User: The target is a W-HTH DNA-binding domain protein from unclassified Caudoviricetes: MTAEDSVISQFIAHEGVELSIVELMSMTCMNRNMVSSSIARIMKGDKLNNLVRTGYGRYTFKPNDDTKIHETAVQRLHRMFNEADSIGLKEIAKELDVHENYVHELISKVRRRHGVKVQRKVIYEVIK

The starting minibinder is: MKEEEIMLKQFIRFVKFIIKLIRYARRTKNPKDKRLVRRIIISDLSRFLYKIIKFLERRKKKQ

Predicted starting complex, target first:
Amino acid sequence: MTAEDSVISQFIAHEGVELSIVELMSMTCMNRNMVSSSIARIMKGDKLNNLVRTGYGRYTFKPNDDTKIHETAVQRLHRMFNEADSIGLKEIAKELDVHENYVHELISKVRRRHGVKVQRKVIYEVIK
Amino acid sequence: MKEEEIMLKQFIRFVKFIIKLIRYARRTKNPKDKRLVRRIIISDLSRFLYKIIKFLERRKKKQ
Repeated sequence: MTAEDSVISQFIAHEGVELSIVELMSMTCMNRNMVSSSIARIMKGDKLNNLVRTGYGRYTFKPNDDTKIHETAVQRLHRMFNEADSIGLKEIAKELDVHENYVHELISKVRRRHGVKVQRKVIYEVIK
Repeated sequence: MKEEEIMLKQFIRFVKFIIKLIRYARRTKNPKDKRLVRRIIISDLSRFLYKIIKFLERRKKKQ
């Protein structure tokens, strides 16, 4: 049984229930990295239809939503870059509902997969 | 705590878990999901059977 199969079986057994990475760690007896990578591979490979990301580190299996189109965080970020000339790191994290630590990786993926040219600017804001 | 009680609790939990997988496999109209779940059920059954066999072998050694 693969790590992916363990995660898939838990989502099927808990249909409609929002599961966090921590809950999946407990259910599968796998560490955080194994659970996170397994979910990423399942979603990238479209291995379980209607597995939906509902928030930061939170996922739900909703098989009764046959027409739902799932937009990945990378696709959402790509759309955000197409719609704006500049955007802050915190705004990206909030809009995508991800921790700021992940935003840099997502930006890297958008640059590689879609050829978007993006430069980081550091702005010092004076607070009184 | 008795090893037999622990194994019985694990068996009941496993059966409840497998029933949920079977229920989805029978209900789903997605042939990809159906094949996937059938493979997982077979794998889980094989692993649990192996666990039972090892439990019984361990009991024989202690006698």

Where do they meet?

Expert: Two binder helices lie against a target helix carrying D5, I8, S9, I12 and A13, and reach nearby target residues such as M1, E15, D46, F61 and P63. Nothing here is measured: structures and binding effects alike are computed.

User: Taking the best design so far as the reference, what does the binder swap L8A do?

Expert: It is predicted to be tolerated, with no gain, so the reference stays. Neither leucine nor alanine at this helix 1 position keeps in contact with the target.

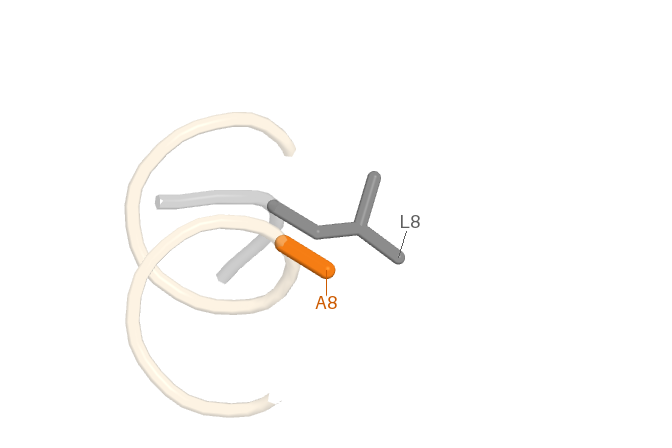
L8A, with the old side chain gray and the new one orange; target residues, otherwise blue, are too distant to appear. Throughout, dashed lines are the polar contacts of just the one model drawn; the description keeps to bonds found in a majority of the models.

User: What about V37A?

Expert: This mutant ranks about the same and is not kept. V37, on helix 2, only grazes target I12, and alanine loses that touch. Other contacts shift, with binder D33 gaining a hydrogen bond to target N49 and binder K32 leaving target K47, to no net effect.

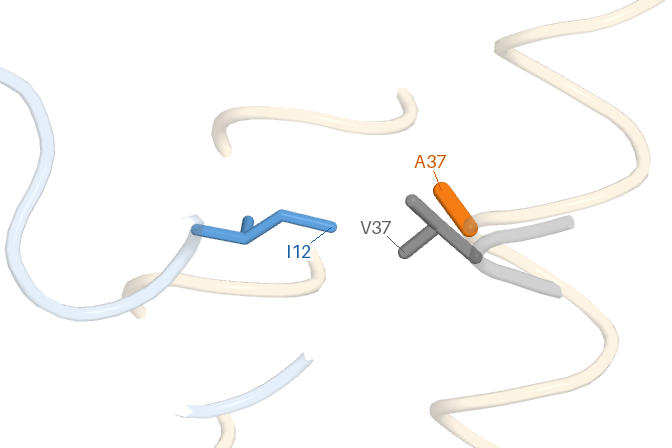
V37A beside target I12.

User: And K32R?

Expert: Expected affinity is essentially unchanged, so lysine stays. On helix 2, it hydrogen-bonds to the backbone of target D46 and rests against target K47. Arginine does both and adds a hydrogen bond to target N49, without evident benefit.

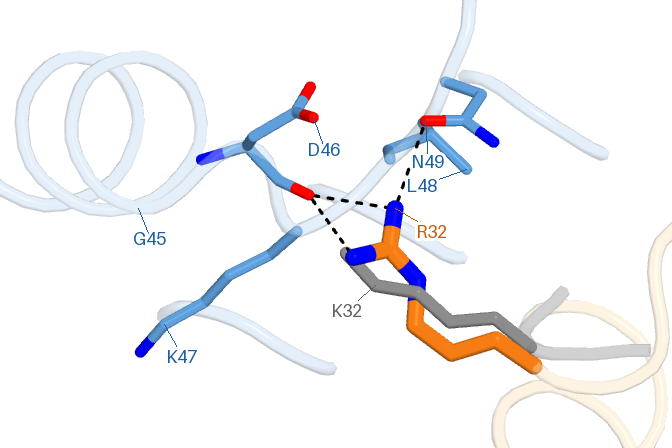
K32R with the target stretch from G45 to N49.

User: How does S43W fare?

Expert: It ranks worse and is dropped. Serine on helix 2 just brushes target M1, whereas tryptophan packs against it, and binder I40 picks up target S9. These gains don't explain the decline; the large, rigid ring may simply fit awkwardly.

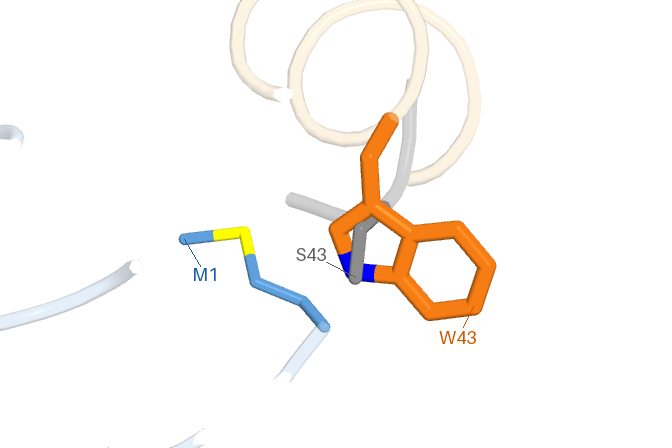
S43W next to target M1.

User: What happens with N30P?

Expert: The swap is predicted to be severely damaging. N30 sits in the loop between the binder's helices and only skims target N49, yet the mutant cannot be placed reliably on the target. So faint a contact hardly accounts for that. Proline restricts the backbone and lacks an amide hydrogen, so it may distort the turn.

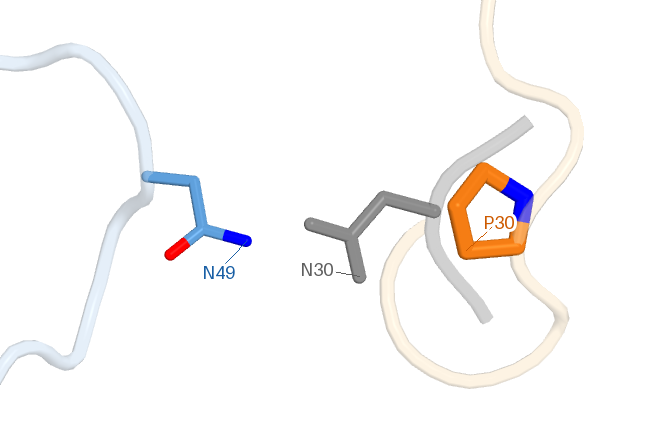
N30P laid onto the reference pose, near target N49.

User: What does F17I do?

Expert: The modelled interface holds about level, and phenylalanine stays. From helix 1, F17 covers target S9 and A13, while isoleucine retains only the latter. An aromatic ring seems dispensable here.

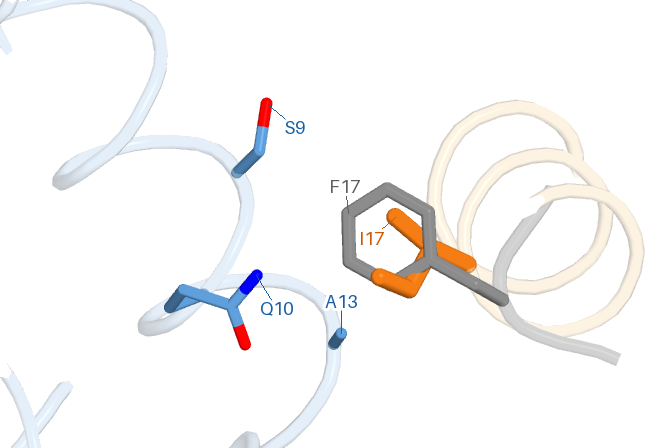
F17I with target S9, Q10 and A13.

User: And I40L?

Expert: This is predicted to improve binding, and the mutant becomes the reference. Leucine on helix 2 meets target D5 and I8, just as isoleucine does. The differences lie elsewhere: binder F17, V37 and S43 now pack against target Q10, I12 and M1 respectively, while binder K32 leaves target K47. Moving the side chain's branch away from the backbone may let the helices settle more snugly.

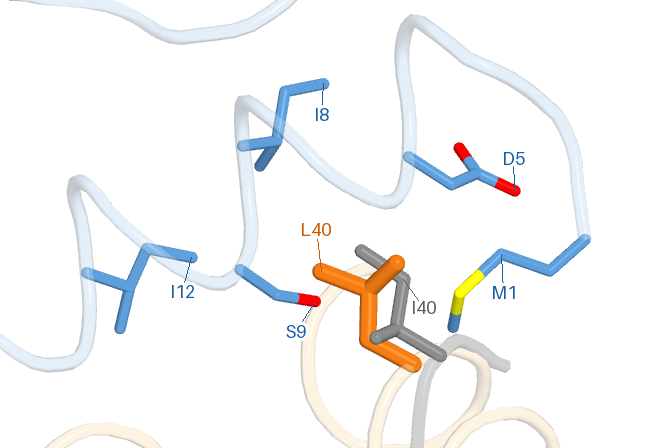
I40L among target M1, D5, I8, S9 and I12.

User: What about F17A?

Expert: It is expected to reduce affinity sharply. In the reference, F17 spans target S9, Q10 and A13; with alanine, no dependable binding arrangement emerges. Since isoleucine is tolerated in the starting design, the position probably needs more hydrophobic bulk than a methyl group offers.

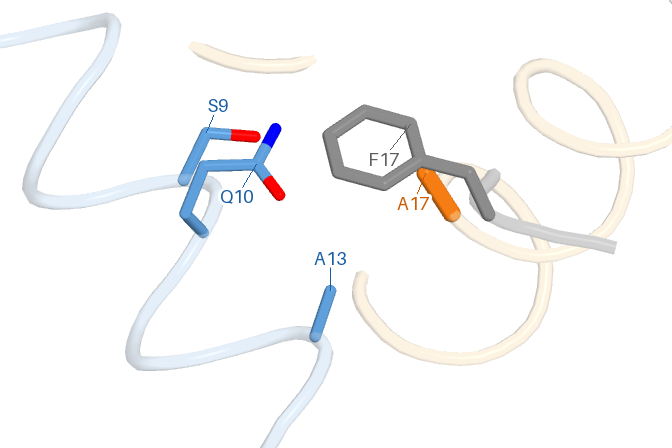
F17A facing target S9, Q10 and A13.

User: How does L21N do?

Expert: It ranks far worse. L21, on helix 1, lies over target S9, I12 and A13, and the mutant's placement is uncertain. Asparagine is similar in size but polar, and burying its amide against this mostly nonpolar patch is likely costly.

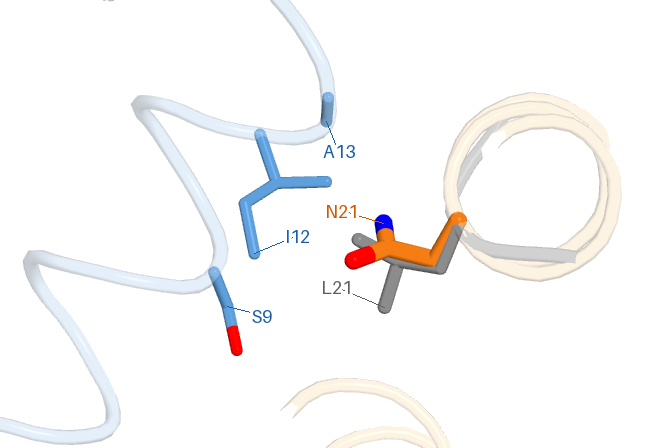
L21N overlaid on the reference pose, with target S9, I12 and A13.

User: And S43L?

Expert: The modelled interface improves, so S43L joins I40L in the reference. Serine already contacts target M1 in this background, and leucine keeps that partner, presumably offering the methionine more nonpolar surface. Tryptophan's poorer showing, albeit without I40L, suggests that size and shape matter too.

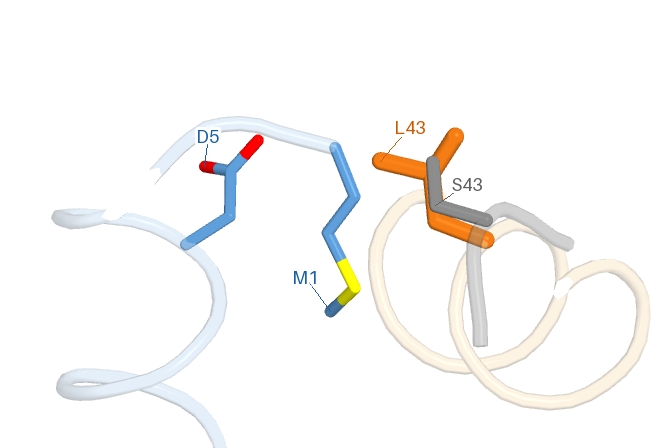
S43L with target M1 and D5.

User: What comes of L36F?

Expert: The modelled interface deteriorates badly. Either side chain reaches target I8 from helix 2, but with phenylalanine, binder K32 loses its hydrogen bond to target D46, binder V37 leaves target I12, and binder L40 leaves target I8. The larger ring may wedge the helix away.

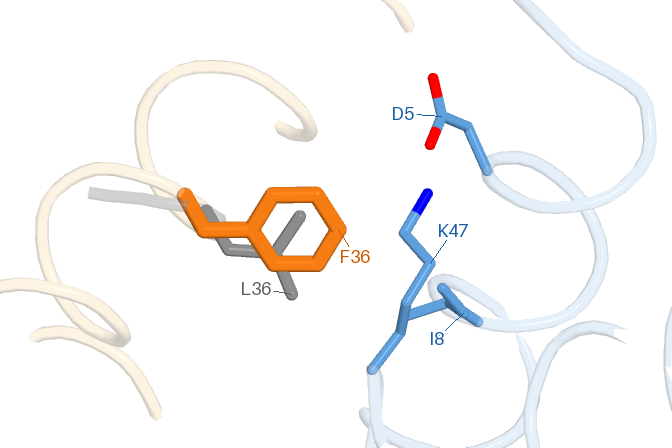
L36F near target D5, I8 and K47, with the old binder laid onto the new pose.

User: What about Y24V?

Expert: It is predicted to impair binding greatly. Tyrosine extends from helix 1 to target I12, F61 and P63. Valine touches target I12 and E15 but misses the two rings. Although binder D33 gains target N49, binder F17, L21 and L43 lose target Q10, S9 and M1 respectively. Tyrosine's reach appears to steady the wider interface.

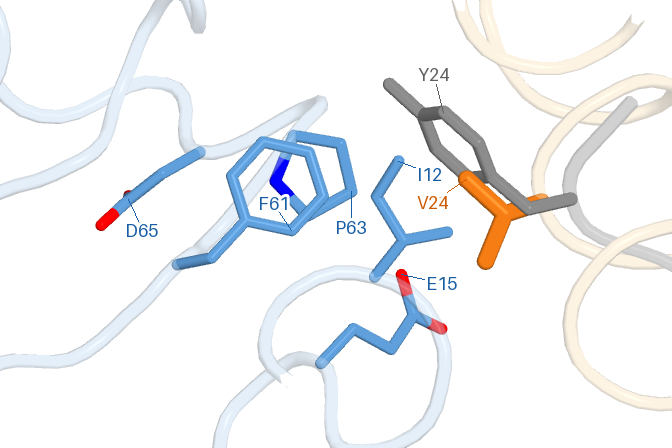
Y24V with target I12, E15, F61, P63 and D65.

User: And R13N?

Expert: The ranking hardly moves, and arginine stays. Neither residue at this helix 1 position engages the target consistently, so the charge seems unimportant to the interface.

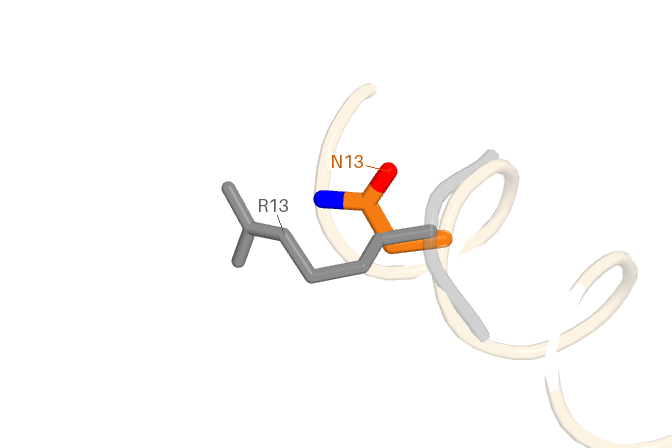
R13N, with no target residue near enough to draw.

User: What does V15I do?

Expert: It is predicted to be neutral and is not carried forward. The swap adds a carbon on helix 1, with no lasting target contact before or after.

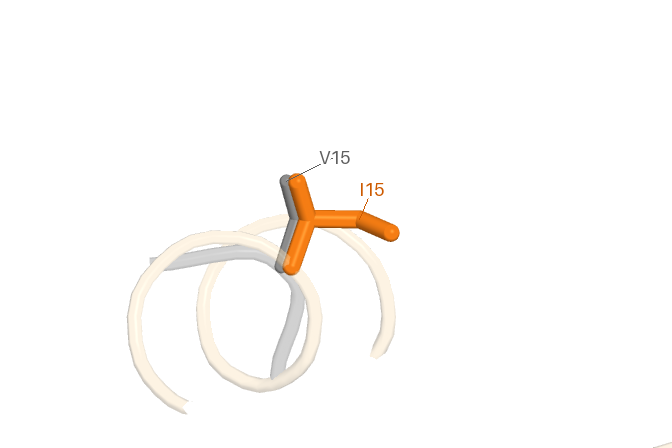
V15I, with no target residue in range.

User: How about L21V?

Expert: A large drop in affinity is expected. Leucine's packing against target S9, I12 and A13 gives way to a complex that cannot be modelled with confidence. Valine is nonpolar, but shorter and less suited to helices. Together with L21N, this suggests the position needs leucine's shape as well as its hydrophobicity.

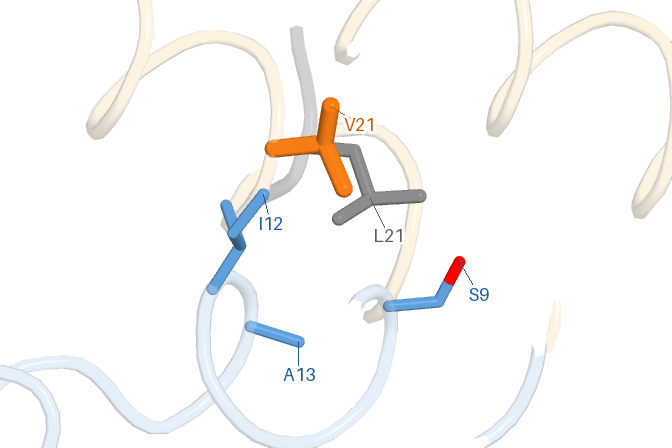
L21V set onto the reference pose, opposite target S9, I12 and A13.

User: And K20Y?

Expert: This mutant ranks far worse. K20 leans on target A13 from helix 1, and tyrosine leaves the binder without a convincing placement. The lysine's modest contact doesn't reveal why; perhaps a stiff ring cannot fit where a flexible chain can.

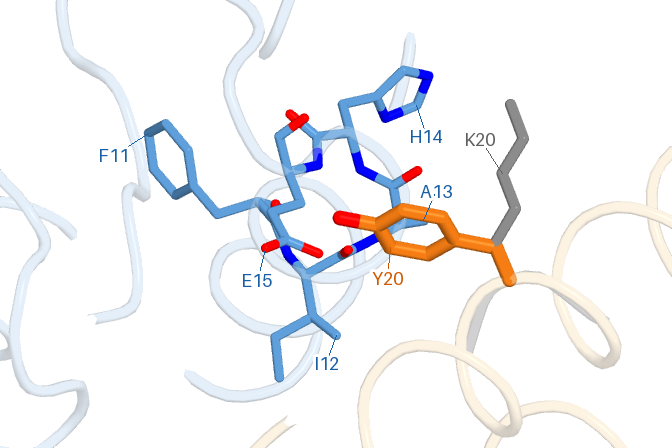
K20Y laid onto the reference pose, beside target F11 through E15.

User: What does K32R do in the current reference?

Expert: Again it is predicted to be tolerated without advantage, so lysine remains. Arginine keeps the backbone hydrogen bond to target D46 and adds a salt bridge to that residue, packing against target K47 and a hydrogen bond to target N49. However, binder L36 loses target I8. That loss, or competition from water for the polar groups, may offset the gains.

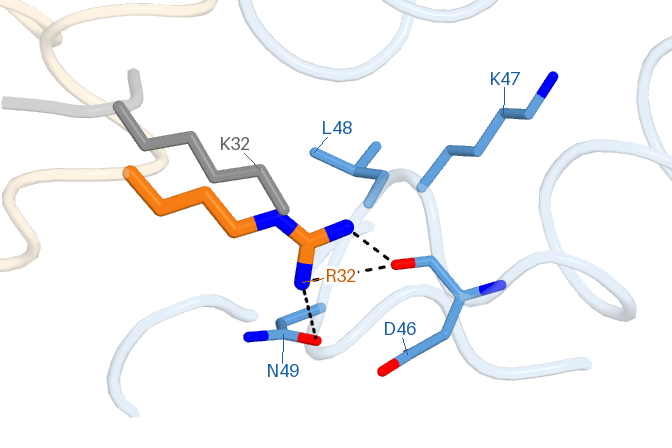
K32R with target D46, K47, L48 and N49.

User: And K16S?

Expert: Predicted binding is about the same, and the reference stands. Neither lysine nor serine at this helix 1 position has a stable partner on the target.

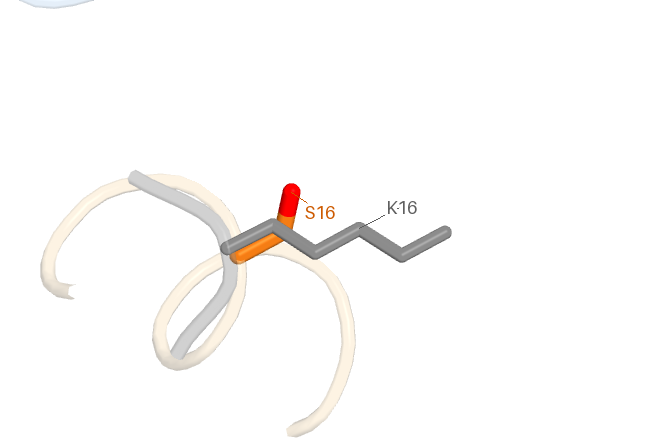
K16S, with no target residue close enough to show.

User: Which design is best overall?

Expert: The one carrying I40L and S43L, which ranks far better than the start and has a confidently predicted interface: MKEEEIMLKQFIRFVKFIIKLIRYARRTKNPKDKRLVRRLIILDLSRFLYKIIKFLERRKKKQ

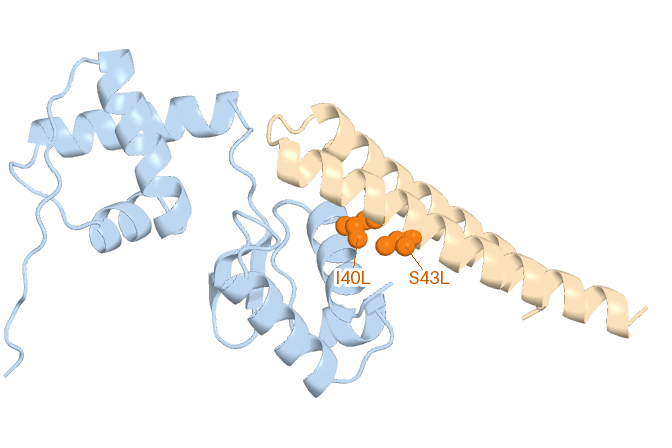
The final complex, with the target pale blue, the binder pale orange, and the I40L and S43L side chains as orange spheres.

User: So what does this target want from a binder?

Expert: The predictions favor closely fitted nonpolar side chains around the target helix. On binder helix 1, that means a sizeable hydrophobic residue at 17, leucine at 21 over target I12 and A13, and tyrosine at 24 reaching target F61 and P63. On helix 2, they favor leucines at 36 and 40 against target I8, and at 43 against target M1.

Polar contacts border this patch. Binder R27 and R39 form salt bridges with target E15 and D5, and binder D44 and R47 hydrogen-bond to target S9 and S6 in the final design, though no swap tests their value. Lysine or arginine serves at binder position 32, and the swaps at 8, 13, 15, 16 and 37 make little difference.

The predictions argue against alanine at binder position 17, a polar or shorter residue at 21, valine at 24, aromatic bulk at 20, 36 or 43, and proline in the loop at 30.